# Shaping a minibinder for a bacterial FeS cluster biogenesis protein

The starting design is a 76-residue minibinder with two helices and two strands. It has no reliably predicted position on its target, a bacterial FeS cluster biogenesis domain-containing protein.

Target: MPVVEVTESAAARIKQLLDREGRLTTHGLRMKVVGGGCSGLQYQLGFDERFGDADEVIEAGGVRVVVDEKSALYLSGSVLDYVDSLQESGFKIVNPNAKSSCGCGQSFGA

Starting design: GPKEEMLRAADRVIDQFDLDRYHEHFFIFPLRDPETGRDYEVEIEFERPKNGSLSKAEIKRRTRARIEAYFAARAQ

Predicted complex (target, then binder):
Amino acid sequence: MPVVEVTESAAARIKQLLDREGRLTTHGLRMKVVGGGCSGLQYQLGFDERFGDADEVIEAGGVRVVVDEKSALYLSGSVLDYVDSLQESGFKIVNPNAKSSCGCGQSFGA
Amino acid sequence: GPKEEMLRAADRVIDQFDLDRYHEHFFIFPLRDPETGRDYEVEIEFERPKNGSLSKAEIKRRTRARIEAYFAARAQ
């Protein structure tokens, strides 16, 4: 099972964006967890051409999604989706680890 | 108030972003609505500007607009 499940909708959108810039063969979508706490996890996604030895590379629908080793711990079991409706559009991340209770009152730093 | 609380939380998240890493950026982060206890997911897409990178100040401005729209919709 991949660290992150990428839906067909998300993969198609990533492909569209990368292909528009001529980067489909050289880049992938990097997903990075940049912080967390009672508000949940914060994500920075971006197109990256550098893949390190410790990165998890997920191939889905002709695109690559790249997750660094630290972020993979927090993203394990997540679903990356893309929603395009009249009321909203954008990438969505459904992360079982982000629903942790905030009873501790402590946030982590990246 | 609850809007100001969400705005302050957003500013703290945005201050942590690394704007120099990627050619294009998408930021996805939940903000807890303190009155409902539910998360409002902010998604900000950045297009590469003609003459440079987007600044954190611009990201904050766009996020404020999203939070204001969220509260306007909630009031309906």

All structures and outcomes here are computed rather than measured, and real binding may differ. Each design is built from and compared with the best so far, called the reference.

## H23R and E41M

The binder's loop residue H23 becomes arginine, and E41 in its second strand becomes methionine. Neither has assignable contacts beforehand. The predicted effect on binding is unfavorable, so the reference stands. Placement remains too uncertain to suggest why.

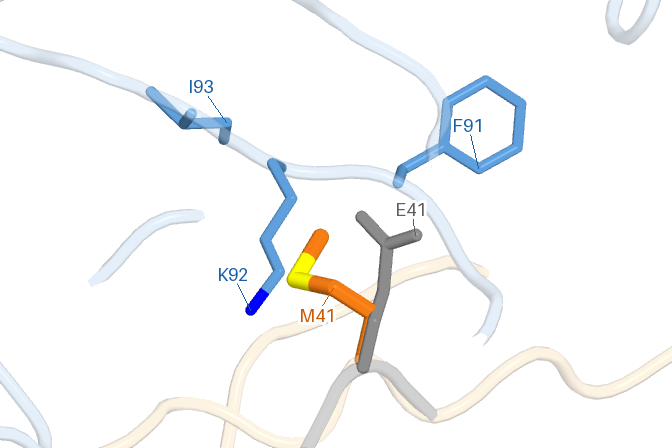
E41M near target F91, K92 and I93, with the old binder overlaid on the new pose, the old side chain gray, the new orange and the target residues blue. In every panel, a dashed line is a polar contact in that particular model; the discussion ignores those that don't recur across predictions.

## V13S

V13, in the binder's first helix and without known partners, becomes serine. This variant probably binds about as well as the reference and is not kept. It still has no dependable pose.

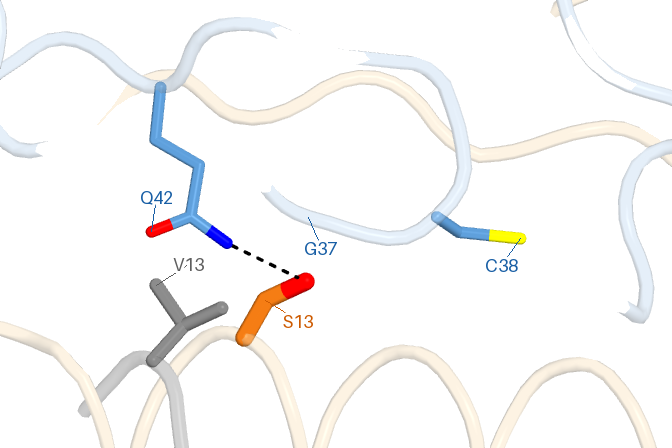
V13S with target G37, C38 and Q42.

## F17H

Histidine replaces the binder's loop residue F17, whose contacts are undefined. The variant is predicted to be a weaker binder and is dropped. Without a settled pose, the cause is unclear.

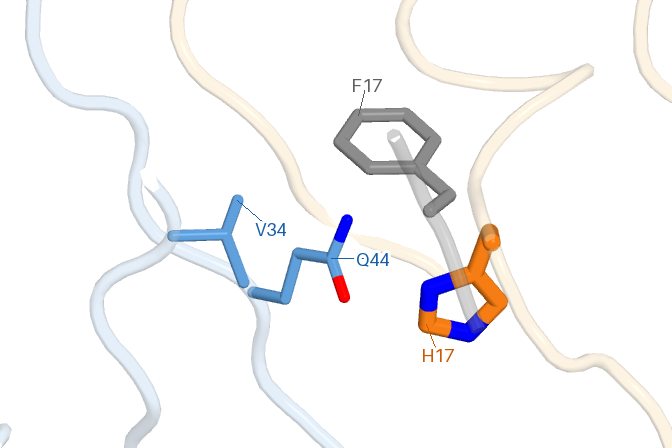
F17H with target V34 and Q44.

## F29N

F29, in the binder's first strand and also without defined contacts, becomes asparagine. The calculations indicate that this disfavors complex formation, and the reference stays. Placement is still unresolved, though asparagine generally suits strands less well than phenylalanine.

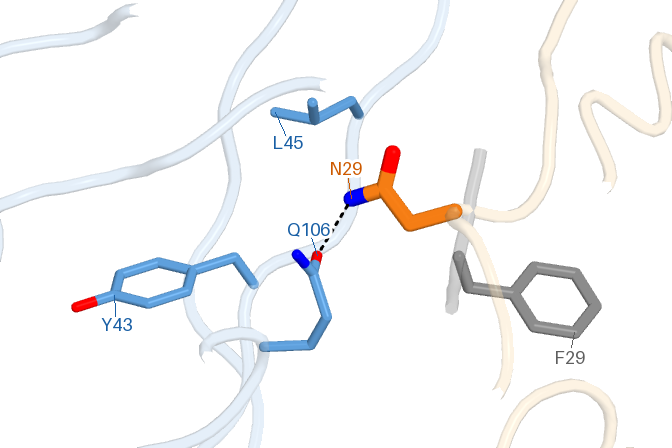
F29N near target Y43, L45 and Q106, with the old binder overlaid on the new pose.

## V13S and E41Q

V13S is now paired with glutamine in place of binder E41, neither old residue having established partners. The pair shifts predicted binding favorably and becomes the reference.

A defined pose emerges: Q41 hydrogen-bonds to the backbone of target I93, and S13 grazes target Q42. Since V13S alone is neutral, E41Q probably drives the gain, by itself or together with the serine.

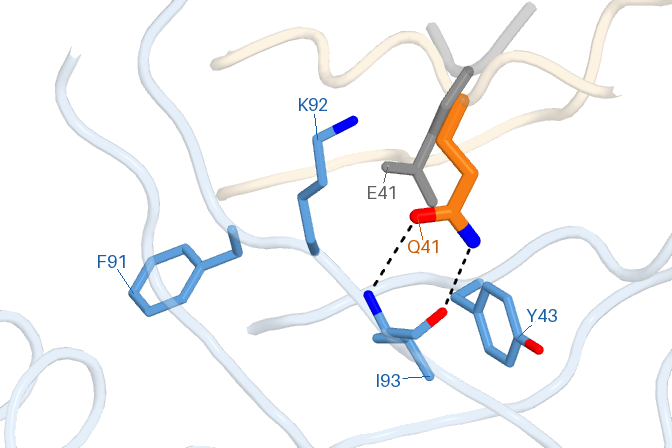
E41Q with target Y43, F91, K92 and I93.

## E24R

E24, in the binder's first strand, rests against target Q44 and is replaced by arginine. The computed effect on binding is favorable, and R24 is carried forward.

R24 forms a salt bridge with target E21 and lies against target F47. A long side chain without negative charge plausibly suits this pairing of an acid and an aromatic ring.

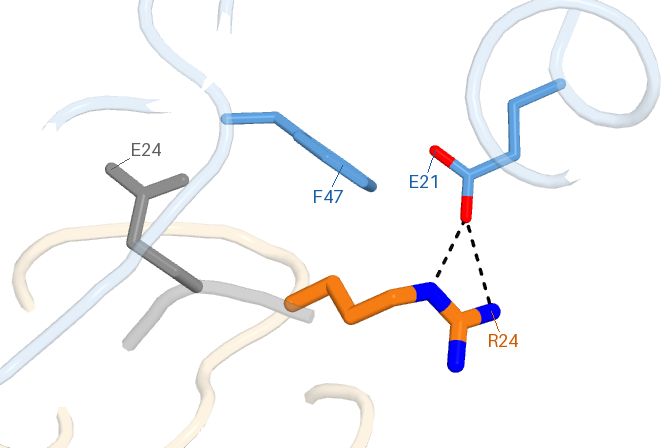
E24R near target E21 and F47, with the old binder overlaid on the new pose.

## P30D and Y40Q

In the binder's strands, P30 contacts target S39 and G40, and Y40 hydrogen-bonds to target E88. They become aspartate and glutamine. The variant probably binds about as well as the reference, which stays.

D30 meets target G40 and L41, making a backbone hydrogen bond with the latter, while Q40 has no lasting contact. Other contacts also rearrange, so gains and losses may cancel.

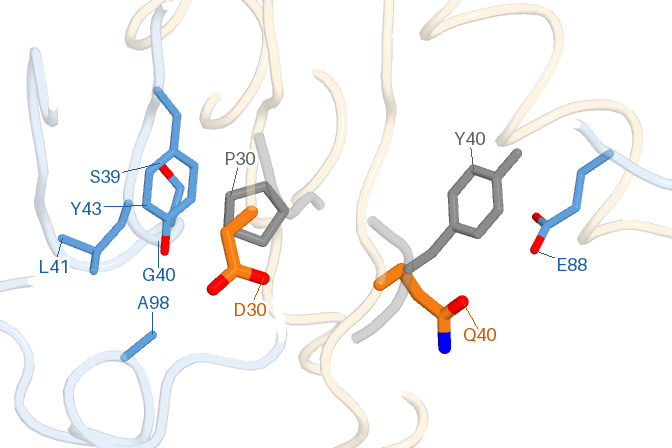
P30D and Y40Q with target S39, G40, L41 and E88.

## F26D

F26, in the binder's first strand, nestles among target L17, L29, L45, F47 and F91 and pairs its backbone with L45. With aspartate here, the design is predicted to be a far weaker binder and is discarded.

The defined pose disappears. The likely cause is the cost of putting a small, charged group where a ring fills a hydrophobic pocket.

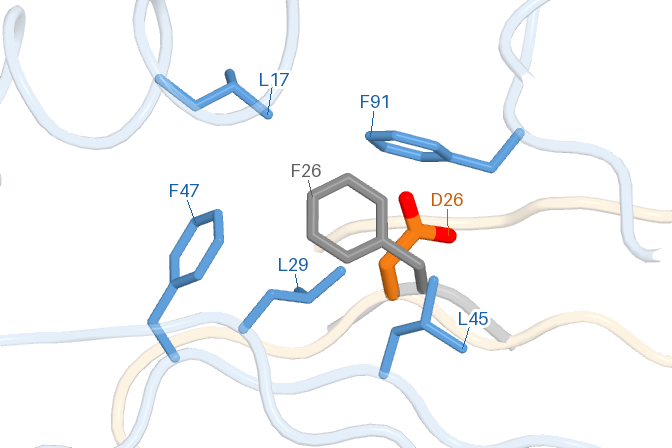
F26D with target L17, L29, L45, F47 and F91.

## D18Q and Q41I

The binder's loop residue D18 makes a backbone hydrogen bond with target Q44, while binder Q41 touches and hydrogen-bonds to target I93. They become glutamine and isoleucine. The calculations indicate that this strongly disfavors complex formation, so neither is kept.

The binder can no longer be placed reliably. Lost polar contacts may contribute, but the two effects cannot be separated.

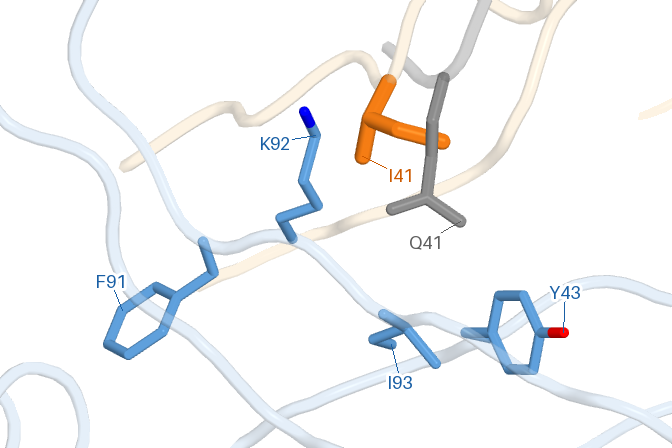
Q41I with target Y43, F91, K92 and I93.

## I28Q and Q41P

I28, in the binder's first strand, pairs its backbone with target Y43 and sits against Y43, L45, F91 and I93. It becomes glutamine, while Q41, the partner of target I93, becomes proline. Predicted binding shifts sharply for the worse, and the reference stands.

No dependable pose remains. Either change could be responsible: glutamine brings polarity to a hydrophobic patch, and proline tends to disrupt strands.

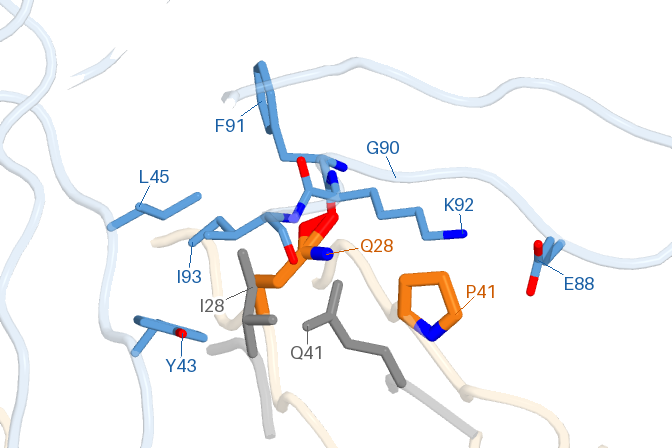
I28Q and Q41P with target Y43, L45, F91 and I93.

## R24M

Methionine replaces binder R24, which bridges to target E21 and leans on target F47. The predicted effect on binding is negligible, and arginine stays.

M24 contacts target L17 and F47, while binder R21 and E47 gain salt bridges with target D48 and R20, respectively. The bridge to E21 therefore seems replaceable by other contacts.

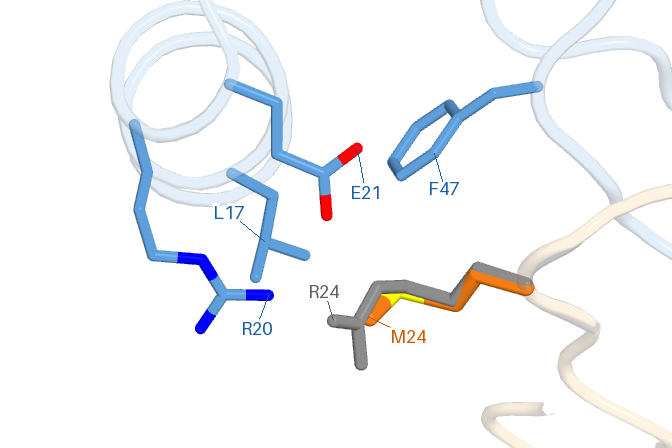
R24M with target L17, R20, E21 and F47.

## H25F and E43K

H25, in the binder's first strand, brushes target Q44 and L45, and E43, in its second, rests on target G90 and F91. They become phenylalanine and lysine. This variant is predicted to be much the stronger binder and becomes the reference.

K43 lies along target residues E88 to K92 and forms a salt bridge with E88, whereas F25 only skims target L45 and G46. The pose shifts, giving binder R21 a salt bridge with target D48 and breaking some other contacts. Charge matching at E88 is a plausible explanation, but neither replacement is tested alone.

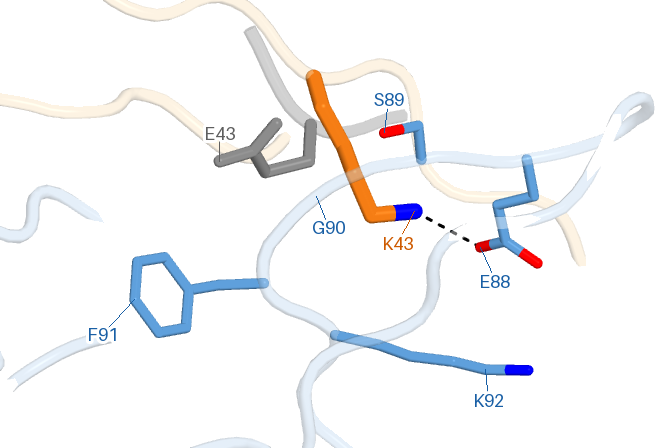
E43K with target E88, S89, G90, F91 and K92.

## P34M and R74Y

The binder's loop residue P34 rests on target F108, which R74 in its second helix only just reaches. They become methionine and tyrosine. The calculations find this roughly neutral for complex formation, and the reference stays.

M34 grazes target S107, and Y74 has no persistent partner. The original contacts apparently contribute little.

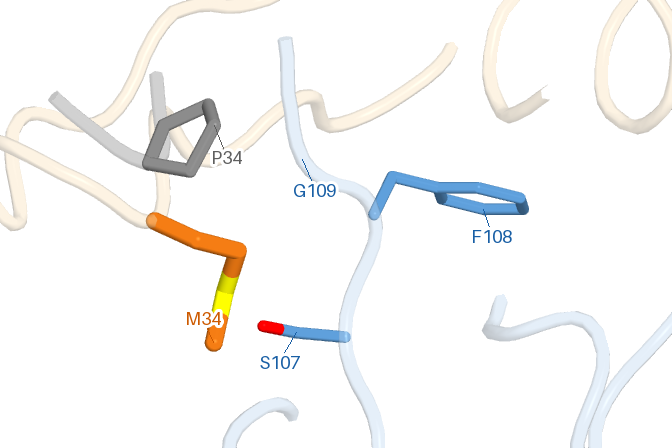
P34M with target S107, F108 and G109.

## F27T

F27, in the binder's first strand, lies against target Q44 and becomes threonine. Predicted binding shifts very unfavorably, so phenylalanine stays.

T27 makes only glancing contact with target Y43. Threonine generally suits strands, so the loss probably reflects the missing ring and the surface it covers.

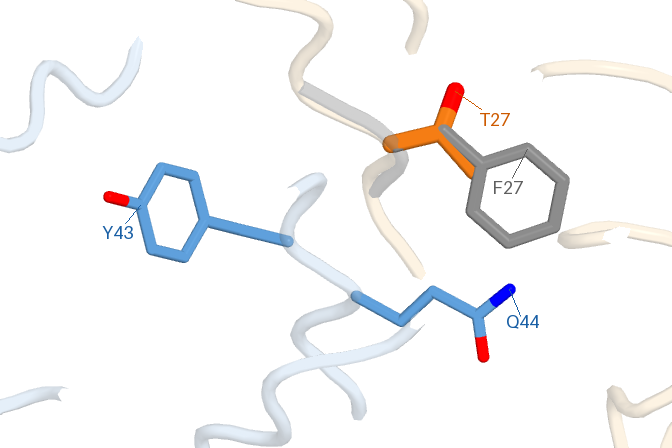
F27T with target Y43 and Q44.

## A9L and I14Y

In the binder's first helix, A9 lightly touches target Q42, and I14 target Q44. With leucine and tyrosine in their places, the design is expected to be a weaker binder and is dropped.

L9 settles against target L41 and Q42, but Y14 finds no stable partner. Despite gains elsewhere, binder R21 loses some contact with target D48 and R50, and binder F26 leaves target L29. The added bulk may disturb the binder's seating.

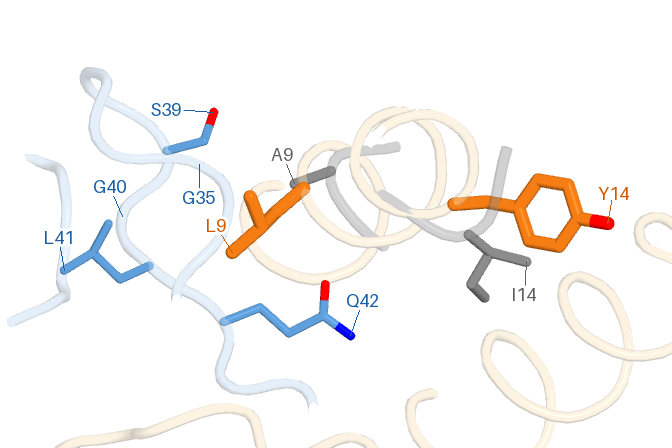
A9L and I14Y with target G35, S39, G40, L41 and Q42.

## P34V and Q41F

Binder P34, against target F108, becomes valine, and binder Q41, bonded to the backbone of target I93, becomes phenylalanine. The computed effect on binding is about nil, so the reference stands.

V34 loses steady contact, while F41 lies against target K92 and I93. In this background, aromatic packing may compensate for the glutamine's hydrogen bond.

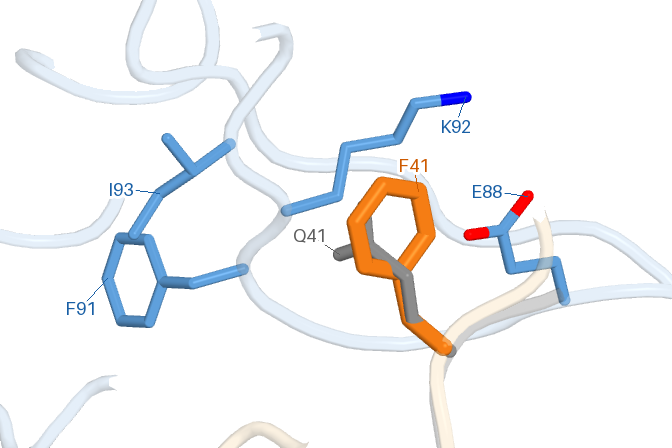
Q41F with target E88, F91, K92 and I93.

## R24E and Q41E

Binder R24 contacts target L17 and F47 and bridges to E21, close to the target's positive R20. Binder Q41 bonds to target I93. With glutamate at both positions, the variant is probably the weaker binder and is not kept.

E24 retains target F47 and gains a salt bridge with R20, but E41 loses its hydrogen bond and sits near target E88. Repulsion there would fit the earlier gain with E41Q, although position 24 may also contribute.

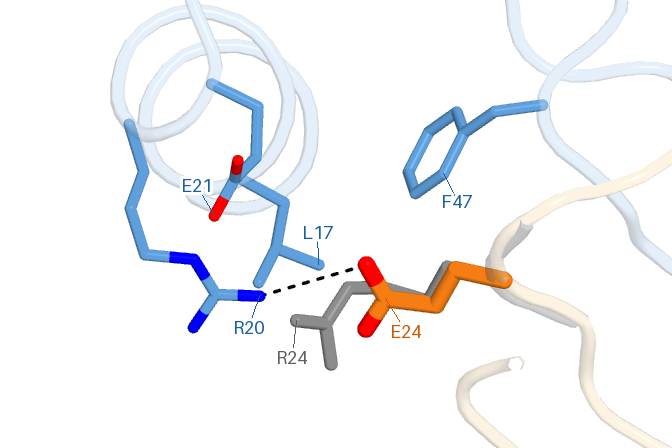
R24E with target L17, R20, E21 and F47.

## R21D and F71W

The binder's loop residue R21 bridges to target D48 and bonds to the backbone of target R50, despite nearby positive charges on target R30 and R50. F71, in the binder's second helix, touches target F108. With aspartate and tryptophan here, the design is predicted to bind more weakly and is dropped.

D21 bridges to target R50 instead, and W71 has no lasting contact. The new charge pair apparently fails to repay the losses at one or both sites.

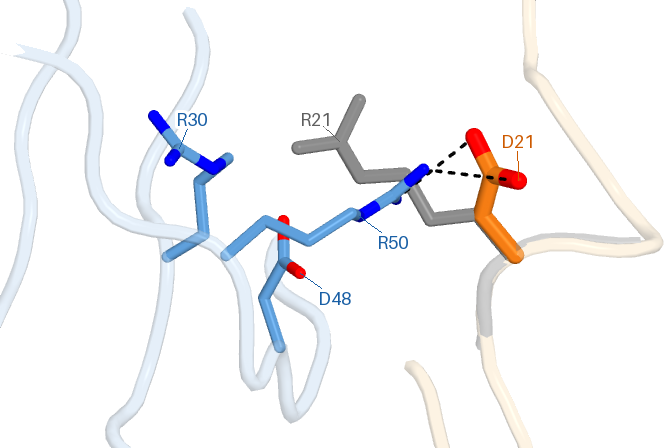
R21D with target R30, D48 and R50.

## R24V and I28M

Valine replaces binder R24, the partner of target L17, E21 and F47. Methionine replaces binder I28, which sits against target Y43, L45, F91 and I93. The calculations indicate that the pair disfavors complex formation, and the reference stays.

M28 keeps the same partners, while V24 holds target F47 but loses L17 and E21. Valine's short reach is a plausible cause, though M28 could also alter the fit.

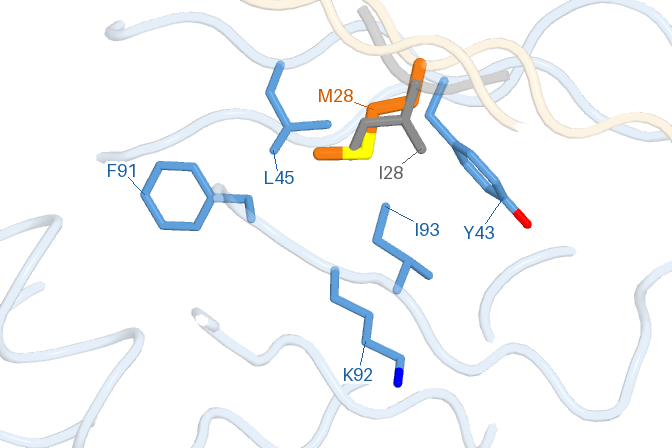
I28M with target Y43, L45, F91, K92 and I93.

## What this target wants from a binder

The best design carries V13S, E24R, H25F, E41Q and E43K. It has a confidently modelled interface and is predicted to bind far better than the start.

Final design: GPKEEMLRAADRSIDQFDLDRYHRFFFIFPLRDPETGRDYQVKIEFERPKNGSLSKAEIKRRTRARIEAYFAARAQ

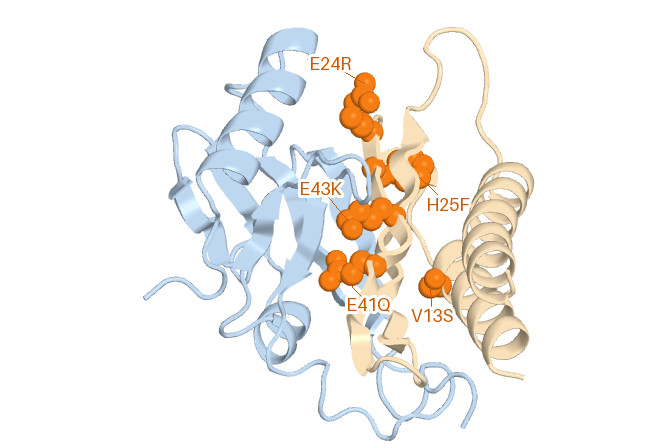
The final complex, with the target pale blue, the binder pale orange and side chains that differ from the start as orange spheres.

The predictions favor a binder strand that pairs with a target strand, with backbone hydrogen bonds from binder positions 24, 26 and 28 to target F47, L45 and Y43. Along it, they favor phenylalanine at 26 in the hydrophobic pocket, phenylalanine at 27 over target Q44, and probably a hydrophobic residue such as isoleucine at 28. Position 24 does best with a long, nonacidic side chain, either arginine or methionine.

Around this core, the favored design places K43 by target E88, R21 by target D48 and Q41 by target I93, and also carries F25. Phenylalanine appears tolerated at 41. These preferences are less certain because they come from paired replacements.

The predictions argue against aspartate at binder position 26 and against shrinking 27 to threonine. More tentatively, they discourage acids at 21, 24 and 41, a polar residue at 28, proline or isoleucine at 41, and added bulk at 9 and 14.